# Side-chain swaps in a minibinder against an HTH luxR-type domain-containing protein

Target sequence: MGVKREQRQRQDAEFSAFVAGSGRQLLRLAELLTGDPERAKDIVQSALERAYLHWHRITGDDPIAYVRRIVVNQHRDWWRRLRNRELPTDHAPDRPLAEDLAERQAERALLHQALGTLTRRERTVVVLRYYGDLTEAAVAAELGIARGTVKSTLNRAMSKLRAHPELADRTGGPAGATTHIEVTV

Starting binder, 90 residues: MEEYLRRIKELVLRLRGLPLEVNYEAAMFYVLVFMAVKSGSPTFFQAMEAAARELQRAVKRRGGQLTEEQKRLLREIFEVYRELKEEWEQ

Computed backbone of the complex, before any changes:
């Protein structure tokens, strides 16, 4: 009977450590996917609530991968509702109500503009590959698409990023390798 | 306890346009309140207290960038949190 209580205490301690160690990374990932800090907050809160309630099922290998999948799926569901829009997602209508741009302006604005030139699939693949540190095979498995599709999507996305005016002025190289844009918490 | 969780969730959702640092800490604070309330665990209560301190530090560092509405909502969040802590200790 004490074994069950000790197991629960261990699980709670493990999950608490996971949130403390990985919460910033997950929020940063969600922010890069969405381009919207408020939506990123909502997605990560929901994902972590769900992960806590199902923690016993994900204790095997990699809890960050489980929670990341929830984050990615919730972002894809959001994008499904917006599918009929032809315009790039970099349109400023979701710009913060203006006053807060100054404190994060240079890095966030450039990152937002560059990622906004990509299709939804391109942005997701780039973010998972370079900020999520997944291999092409892992990205393919997570998104349920062929590895060749991941590779071609990356090539197309990187070509668009190299052509971006601010990035093209800097190095002419791939954005991920030469311009490590860090999103700090 | 569930009422305090609901009140904090609503207040955190109303916080919009926060500096990134404050937005992150508010999100993590809410998550740890959720876990403390749902679990009844002293481990999560301690983690919640640490998250509250991190949020307070972020608010202090970024206070000049907060609107009056944001400051008011944050004060209300901390008042509800204080009530939650008092009930926990009873």
């Amino acid at each position: 009977m004490g074994v069950k209580r000790e197991q629960r205490q261990r699980q709670d301690a493990e999950f608490s450590a996971f949130v403390a160690g990985s919460g910033r990374q997950l929020l940063r990932l969600a922010e890069l996917l969405t381009g919207d800090p408020e939506r990123a907050k909502d997605i990560v809160q929901s994902a972590l609530e769900r992960a806590y309630l199902h923690w016993h099922r994900i204790t095997g290998d990699d809890p960050i991968a489980y929670v990341r999948r929830i984050v990615v799926n919730q972002h894809r569901d959001w994008w499904r509702r917006l599918r009929n829009r032809e315009l790039p997602t970099d349109h400023a209508p979701d710009r913060p109500l203006a006053e807060d741009l100054a404190e994060r302006q240079a890095e966030r604005a450039l990152l937002h503009q560059a990622l906004g030139t990509l299709t939804r699939r391109e942005r997701t693949v780039v973010v998972l590959r370079y900020y999520g540190d997944l291999t092409e095979a892992a990205v393919a498995a997570e998104l349920g698409i062929a590895r060749g599709t991941v590779k071609s999507t990356l090539n197309r996305a990187m070509s668009k990023l190299r052509a971006h005016p601010e990035l093209a002025d800097r190095t002419g190289g791939p954005a991920g390798a030469t311009t490590h844009i860090e999103v700090t918490v | 306890m569930e009422e305090y969780l609901r009140r904090i969730k609503e207040l955190v959702l109303r916080l919009r346009g926060l500096p990134l640092e404050v937005n992150y800490e508010a999100a993590m604070f809410y998550v740890l309140v959720f876990m403390a309330v749902k679990s009844g665990s002293p481990t999560f209560f301690q983690a919640m207290e640490a998250a509250a301190r991190e949020l307070q530090r972020a608010v202090k560092r970024r206070g000049g960038q907060l609107t009056e509405e944001q400051k008011r909502l944050l004060r209300e969040i901390f008042e509800v949190y204080r009530e939650l802590k008092e009930e926990w200790e009873q």

The site on this HTH luxR-type domain-containing protein is helical and lies mainly between Arg5 and Leu53. It mixes hydrophobic residues, including Phe15, Val19 and Leu48, with polar and charged ones such as Asp12, Lys41, Gln45 and Glu49. The binder lays helix 2 across this surface, with further contacts from helices 1 and 3 and the connecting loops.

All structures and outcomes here are computed rather than measured, so read every effect on binding as a prediction. Each trial is compared with the template, the best design up to that point.

## 1. p.Ser39Met

Binder Ser39, in helix 2, grazes target Asp12 and Tyr52. As far as binding the target goes, p.Ser39Met is predicted to be highly detrimental. The variant has no reliable bound arrangement, so its contacts are unknown. Methionine may be too long, or too nonpolar, to sit beside the aspartate. The template keeps serine.

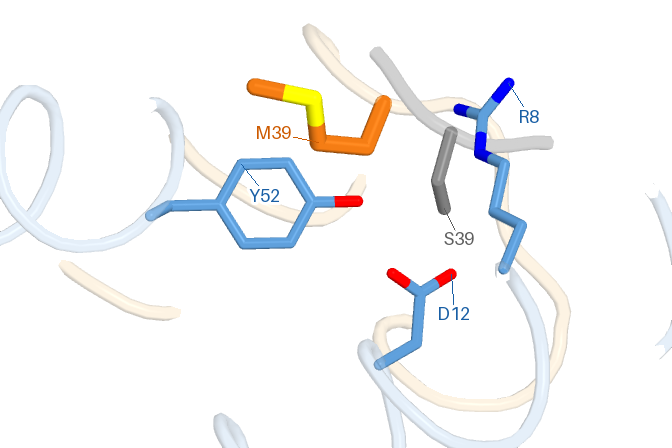
Binder p.Ser39Met with target Arg8, Asp12 and Tyr52, showing the old side chain in gray, the new one in orange and target residues in blue. Each close-up shows one of several predicted models, with close polar atoms joined by dashes; the description keeps to bonds found in a majority of the models.

## 2. p.Pro19Asn

Binder Pro19, in the loop before helix 2, makes only faint contact with target Arg104. Bearing p.Pro19Asn, the binder is expected to bind much less strongly. It can no longer be placed with confidence, which so minor a contact does not explain. Proline restricts the backbone, and the more flexible asparagine may loosen the loop. The swap is dropped.

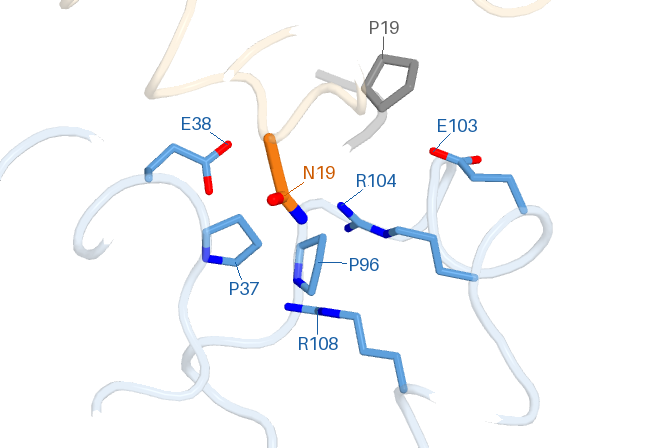
Binder p.Pro19Asn, overlaid on the template's pose, with target residues including Glu38, Arg104 and Arg108.

## 3. p.Val31Lys

Midway along helix 2, binder Val31 rests against target Gln45 and Leu48. As modelled, the p.Val31Lys variant looks like a far worse binder than the template. No convincing complex emerges. The likely cost is that of burying a long, charged side chain beside leucine, where a compact hydrophobic one fits. Valine stays.

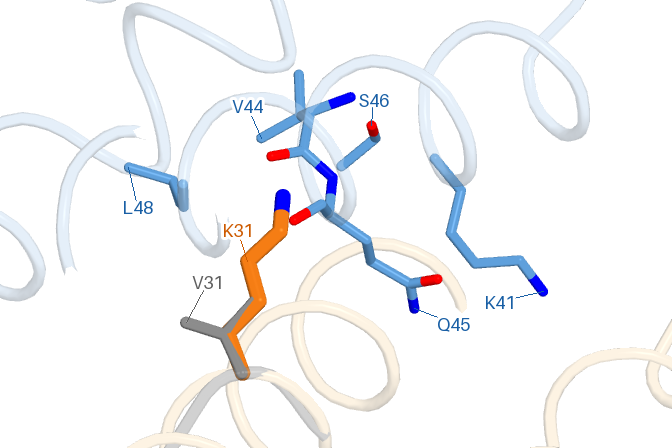
Binder p.Val31Lys, overlaid on the template's pose, with target residues including Val44, Gln45 and Leu48.

## 4. p.Ala27His

One helical turn earlier, binder Ala27 sits against target Lys41. The predicted interaction between the target and the p.Ala27His variant suffers badly. The variant's position is too uncertain to assign contacts, but an imidazole ring plausibly needs more room than this close approach allows. The template is unchanged.

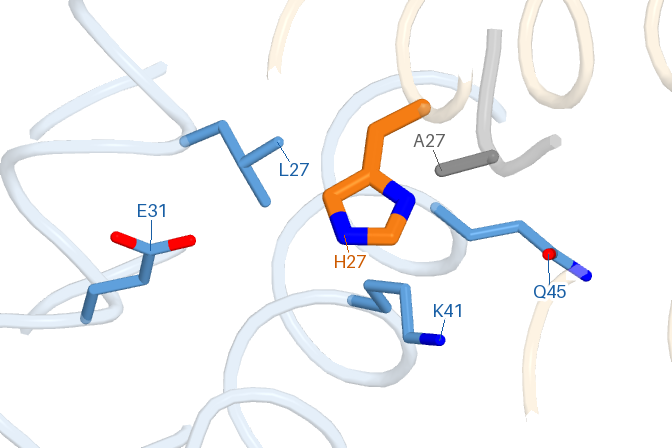
Binder p.Ala27His with target Leu27, Glu31, Lys41 and Gln45.

## 5. p.Ala26Val

Binder Ala26, also in helix 2, only brushes target Gln45. According to the structural model, p.Ala26Val leaves predicted binding essentially unaffected. Valine touches the same glutamine just as lightly, while the backbone hydrogen bond from binder Val12 to target Lys41 disappears. Position 26 seems to lie at the rim of the interface, with room to spare. Alanine is retained.

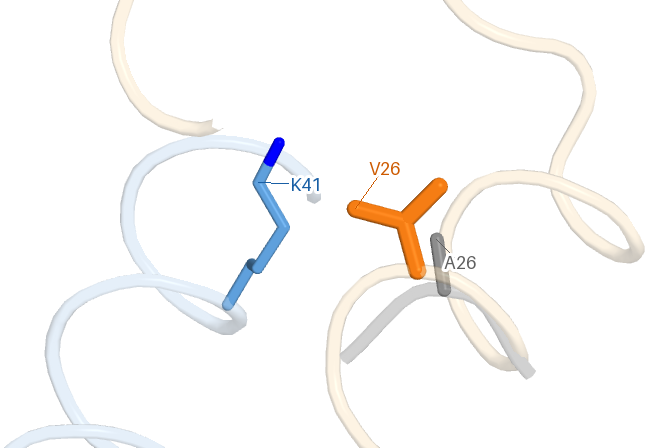
Binder p.Ala26Val with target Lys41.

## 6. p.Glu25Arg and p.Ala27Lys

This trial makes two swaps in helix 2, where binder Glu25 forms a salt bridge with target Arg24 and binder Ala27 meets target Lys41. In simulations of the complex, the variant with p.Glu25Arg and p.Ala27Lys is predicted to bind far less favorably than the template. It finds no dependable placement. Each swap puts a positive charge near a positive target residue, so repulsion is a reasonable explanation, perhaps with crowding at binder position 27. Their effects cannot be separated, and neither is kept.

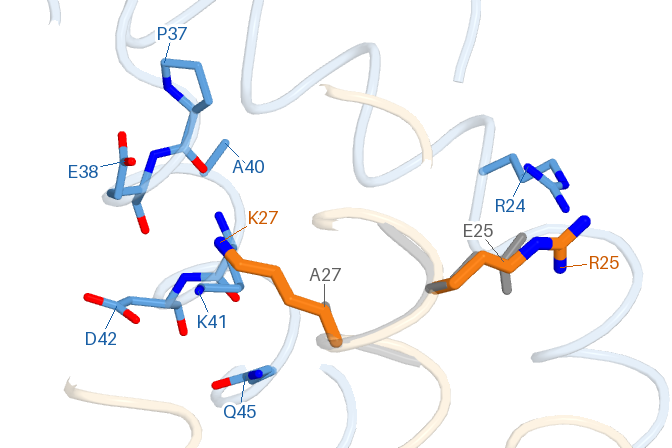
Binder p.Glu25Arg and p.Ala27Lys, overlaid on the template's pose, with target residues including Arg24, Lys41 and Gln45.

## 7. p.Leu13Arg and p.Ala27Thr

Binder Leu13, in helix 1, skims target Asp42 and Gln45, while binder Ala27 lies against target Lys41. As far as binding the target goes, p.Leu13Arg with p.Ala27Thr is predicted to be beneficial.

The new Thr27 contacts both Lys41 and Gln45 of the target. Binder Arg13 only just reaches that lysine, and binder Asn23 loses its hydrogen bond to it. Threonine may add packing while staying small enough for a space that histidine apparently overfills, and arginine may suit the polar surroundings better than leucine. Neither swap can be credited alone, and both enter the template.

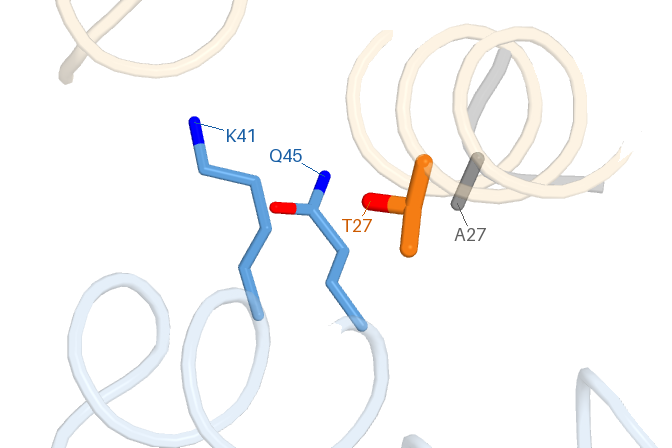
Binder p.Ala27Thr with target Lys41 and Gln45.

## 8. p.Arg16Trp and p.Leu20Ile

Binder Arg16, in the loop after helix 1, leans on target Glu38, and binder Leu20, at the start of helix 2, on target Arg108. Bearing p.Arg16Trp and p.Leu20Ile, the binder is predicted to bind much less strongly. No trustworthy contacts can be read from the model. Trading a positive side chain beside glutamate for a bulky ring could be costly, but isoleucine's branching near the backbone could also matter. Both swaps are set aside.

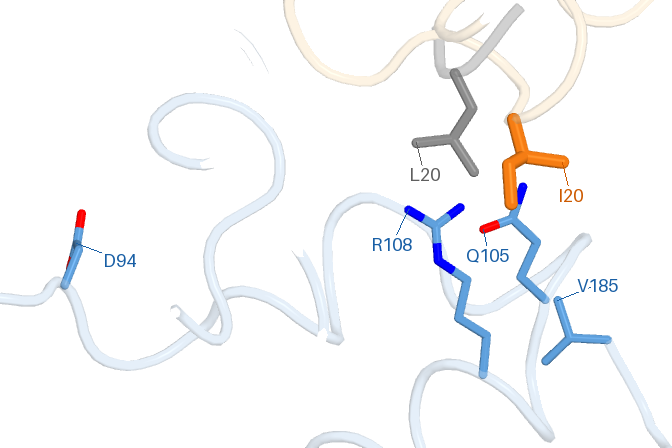
Binder p.Leu20Ile with target Asp94, Gln105, Arg108 and Val185.

## 9. p.Leu15Arg and p.Phe44Val

Binder Leu15, in the same loop, makes a backbone hydrogen bond to target Lys41. Binder Phe44, in helix 3, lies across target Asp12, Phe15, Ser16 and Tyr52. As modelled, the variant with p.Leu15Arg and p.Phe44Val looks like a far worse binder than the template. Its bound geometry is unresolved. Arginine might disturb the loop that presents the hydrogen bond, or the branched valine might fit helix 3 poorly, and this trial cannot tell which. Neither swap is carried forward.

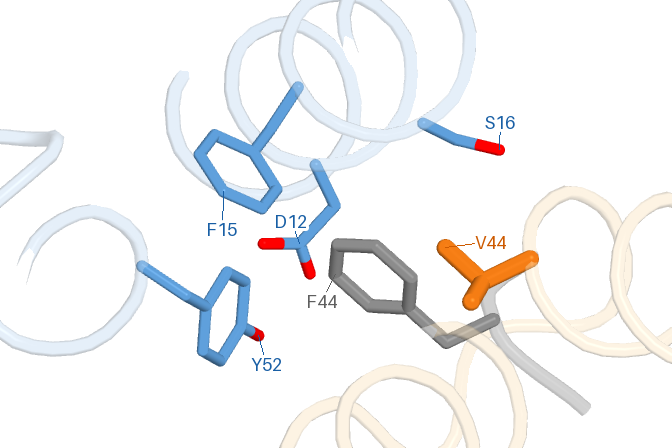
Binder p.Phe44Val with target Asp12, Phe15, Ser16 and Tyr52.

## 10. p.Tyr30Arg

Binder Tyr30, in helix 2, lies along target Gln45 and Glu49 and hydrogen-bonds to the latter. The computed interaction between the target and the p.Tyr30Arg variant suffers. Arginine contacts the glutamine and hydrogen-bonds to it, but fails to engage the glutamate despite their opposite charges. The rigid tyrosine ring probably spans both residues and positions its hydroxyl in a way that the flexible arginine cannot match. Tyrosine stays.

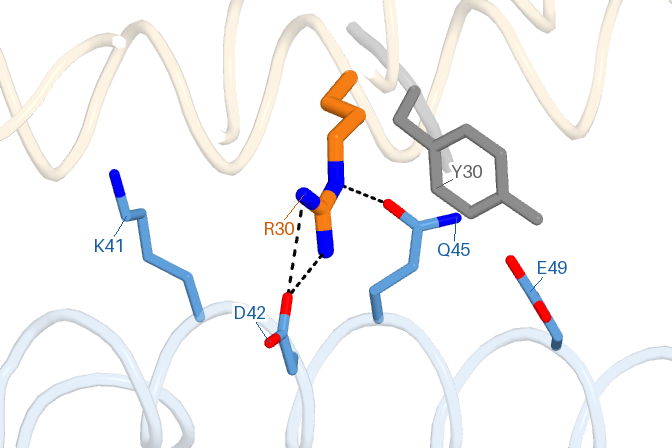
Binder p.Tyr30Arg with target Lys41, Asp42, Gln45 and Glu49.

## 11. p.Ser41Gln

In the loop between helices 2 and 3, binder Ser41 hydrogen-bonds to target Asp12. According to the structural model, p.Ser41Gln is expected to decrease binding. Glutamine loses that bond and merely grazes target Gln9 and Asp12. New contacts from binder Phe34 to target Tyr52 and from binder Met35 to target Ser16 do not make up the difference. Serine's short reach appears to suit the distance to the aspartate, and the template keeps it.

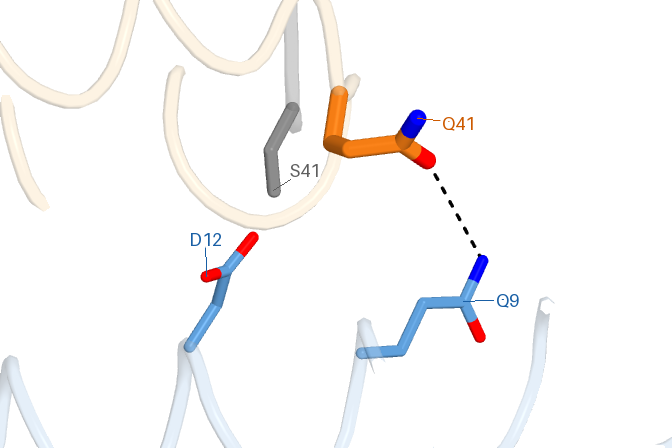
Binder p.Ser41Gln with target Gln9 and Asp12.

## 12. p.Leu20Pro

Binder Leu20 opens helix 2 and rests on target Arg108. In simulations of the complex, the p.Leu20Pro variant is predicted to bind more favorably than the template. Proline makes no lasting contact with the target, so the contacts do not explain the gain. It is often well tolerated at the start of a helix, and next to binder Pro19 it may stiffen the junction with the loop. The swap joins the template.

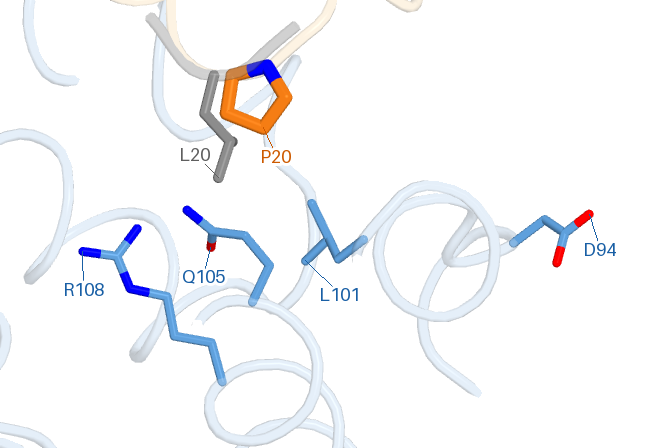
Binder p.Leu20Pro with target Asp94, Leu101, Gln105 and Arg108.

## 13. p.Phe44Ala

Binder Phe44 extends from helix 3 onto target Asp12, Phe15, Ser16 and Tyr52. As far as predicted binding goes, p.Phe44Ala is beneficial.

Alanine keeps only the aspartate contact, but helix 2 gains several: binder Met28 reaches target Val19, binder Val31 reaches target Phe15, and binder Leu32 reaches target Ser16. Removing the ring may let that helix settle more closely onto the target. The valine variant in trial 9 also lacks the ring, so its result may reflect valine's shape or the accompanying p.Leu15Arg. Alanine is carried forward.

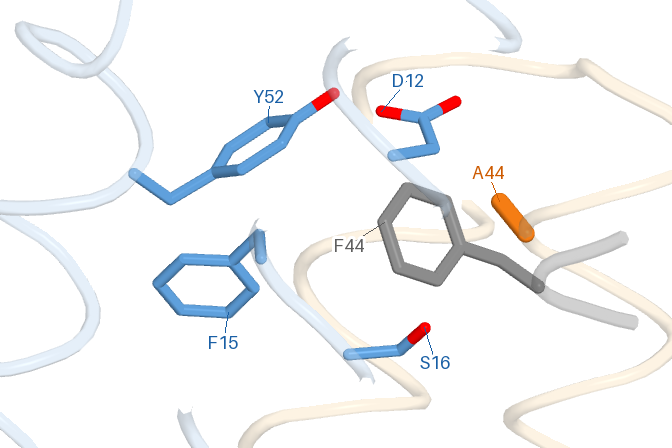
Binder p.Phe44Ala with target Asp12, Phe15, Ser16 and Tyr52.

## 14. p.Leu32Ser

Binder Leu32, in helix 2, now touches target Ser16. Bearing p.Leu32Ser, the binder is expected to bind with about the same strength. Serine has no persistent target contact, and binder Val31 loses touch with target Gln45. The leucine's contact therefore seems to contribute little by itself. The template keeps leucine.

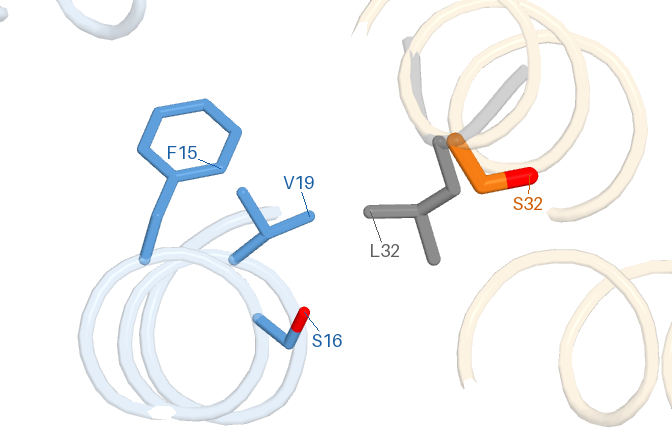
Binder p.Leu32Ser with target Phe15, Ser16 and Val19.

## 15. p.Pro42Glu

Binder Pro42 begins helix 3 and sits against target Arg5. In the prediction, the p.Pro42Glu variant looks like neither a better nor a worse binder than the template. Glutamate forms no stable contact, not even a salt bridge to the arginine, perhaps because it remains solvated at the edge of the site. Proline is retained.

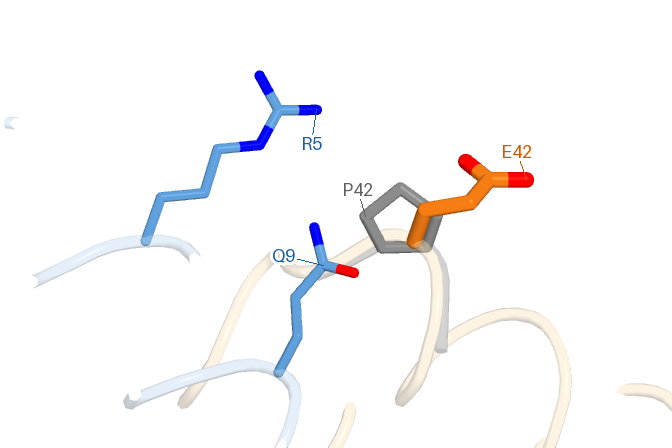
Binder p.Pro42Glu with target Arg5 and Gln9.

## 16. p.Tyr24Ile

Binder Tyr24, early in helix 2, covers target Gly23, Arg24 and Leu27. The modelled interaction between the target and the p.Tyr24Ile variant is largely unaffected. Isoleucine keeps the arginine and leucine contacts but loses the glycine, while binder Leu32 picks up target Phe15 and Val19. These changes may offset each other, and an aromatic ring seems optional here. The swap is not adopted.

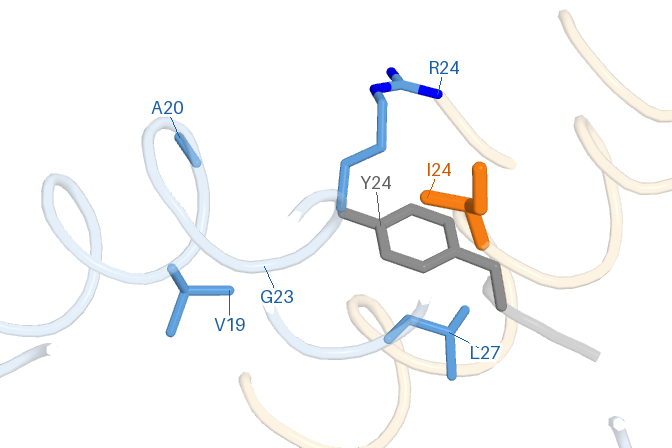
Binder p.Tyr24Ile with target Val19, Ala20, Gly23, Arg24 and Leu27.

## 17. p.Ala26Tyr

Binder Ala26 still makes only glancing contact with target Gln45. According to the structural model, p.Ala26Tyr leaves predicted binding about where it is. Tyrosine settles against target Lys41, but the backbone hydrogen bond from binder Val12 to that lysine is lost, as in trial 5. Extra bulk apparently fits here without bringing a net gain. Alanine stays.

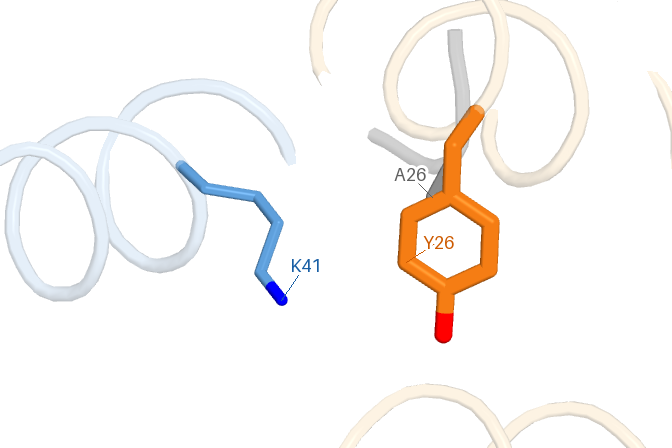
Binder p.Ala26Tyr with target Lys41.

## The best design

The best design of the series carries p.Leu13Arg, p.Leu20Pro, p.Ala27Thr and p.Phe44Ala. It is predicted to bind far better than the starting binder, and its interface is modelled with confidence.

Final sequence: MEEYLRRIKELVRRLRGLPPEVNYEATMFYVLVFMAVKSGSPTAFQAMEAAARELQRAVKRRGGQLTEEQKRLLREIFEVYRELKEEWEQ

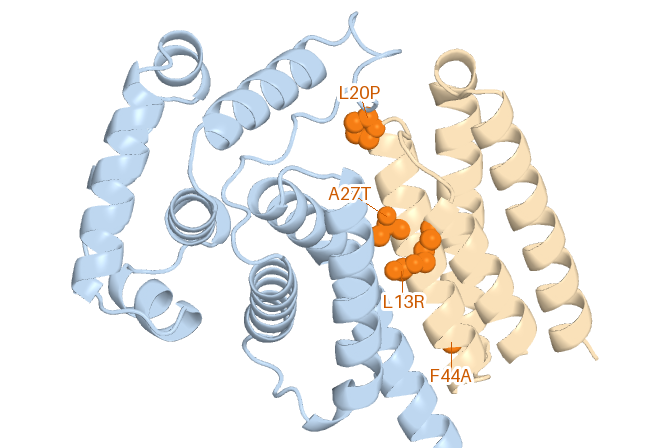
The whole final complex, with the target in pale blue, the binder in pale orange and the side chains that differ from the start as orange spheres.

## What this target wants from a binder

The predictions favor a closely fitted, largely hydrophobic face on helix 2. Binder Met28, Val31, Phe34 and Met35 together cover target Phe15, Val19, Leu48, Tyr52 and Leu53, although only the valine is tested by a swap. Alongside them, the models prefer binder Tyr30, which spans target Gln45 and Glu49, and a small residue such as threonine at binder position 27.

Polar contacts flank this face. At one end, binder Ser39 and Ser41 hydrogen-bond to target Asp12, where short hydroxyl side chains are favored, and binder Thr43 bonds to target Gln9. At the other, binder Val12 and Leu15 make backbone hydrogen bonds to target Lys41, as binder Gly17 does to target Glu38. In the final model, binder Lys9 and Arg13 also form salt bridges with target Glu49 and Asp42, respectively.

The predictions also favor prolines at binder positions 19 and 20 and alanine at 44, which probably act through backbone shape and fit more than direct contact. Binder positions 24, 26, 32 and 42 tolerate the swaps tried without a clear gain. The models argue against lysine at 31, histidine at 27, arginine at 30 and long side chains at 39 or 41. On the weaker evidence of paired swaps, they also discourage placing positive charges at binder positions 25 and 27, or replacing binder Leu15 and Arg16.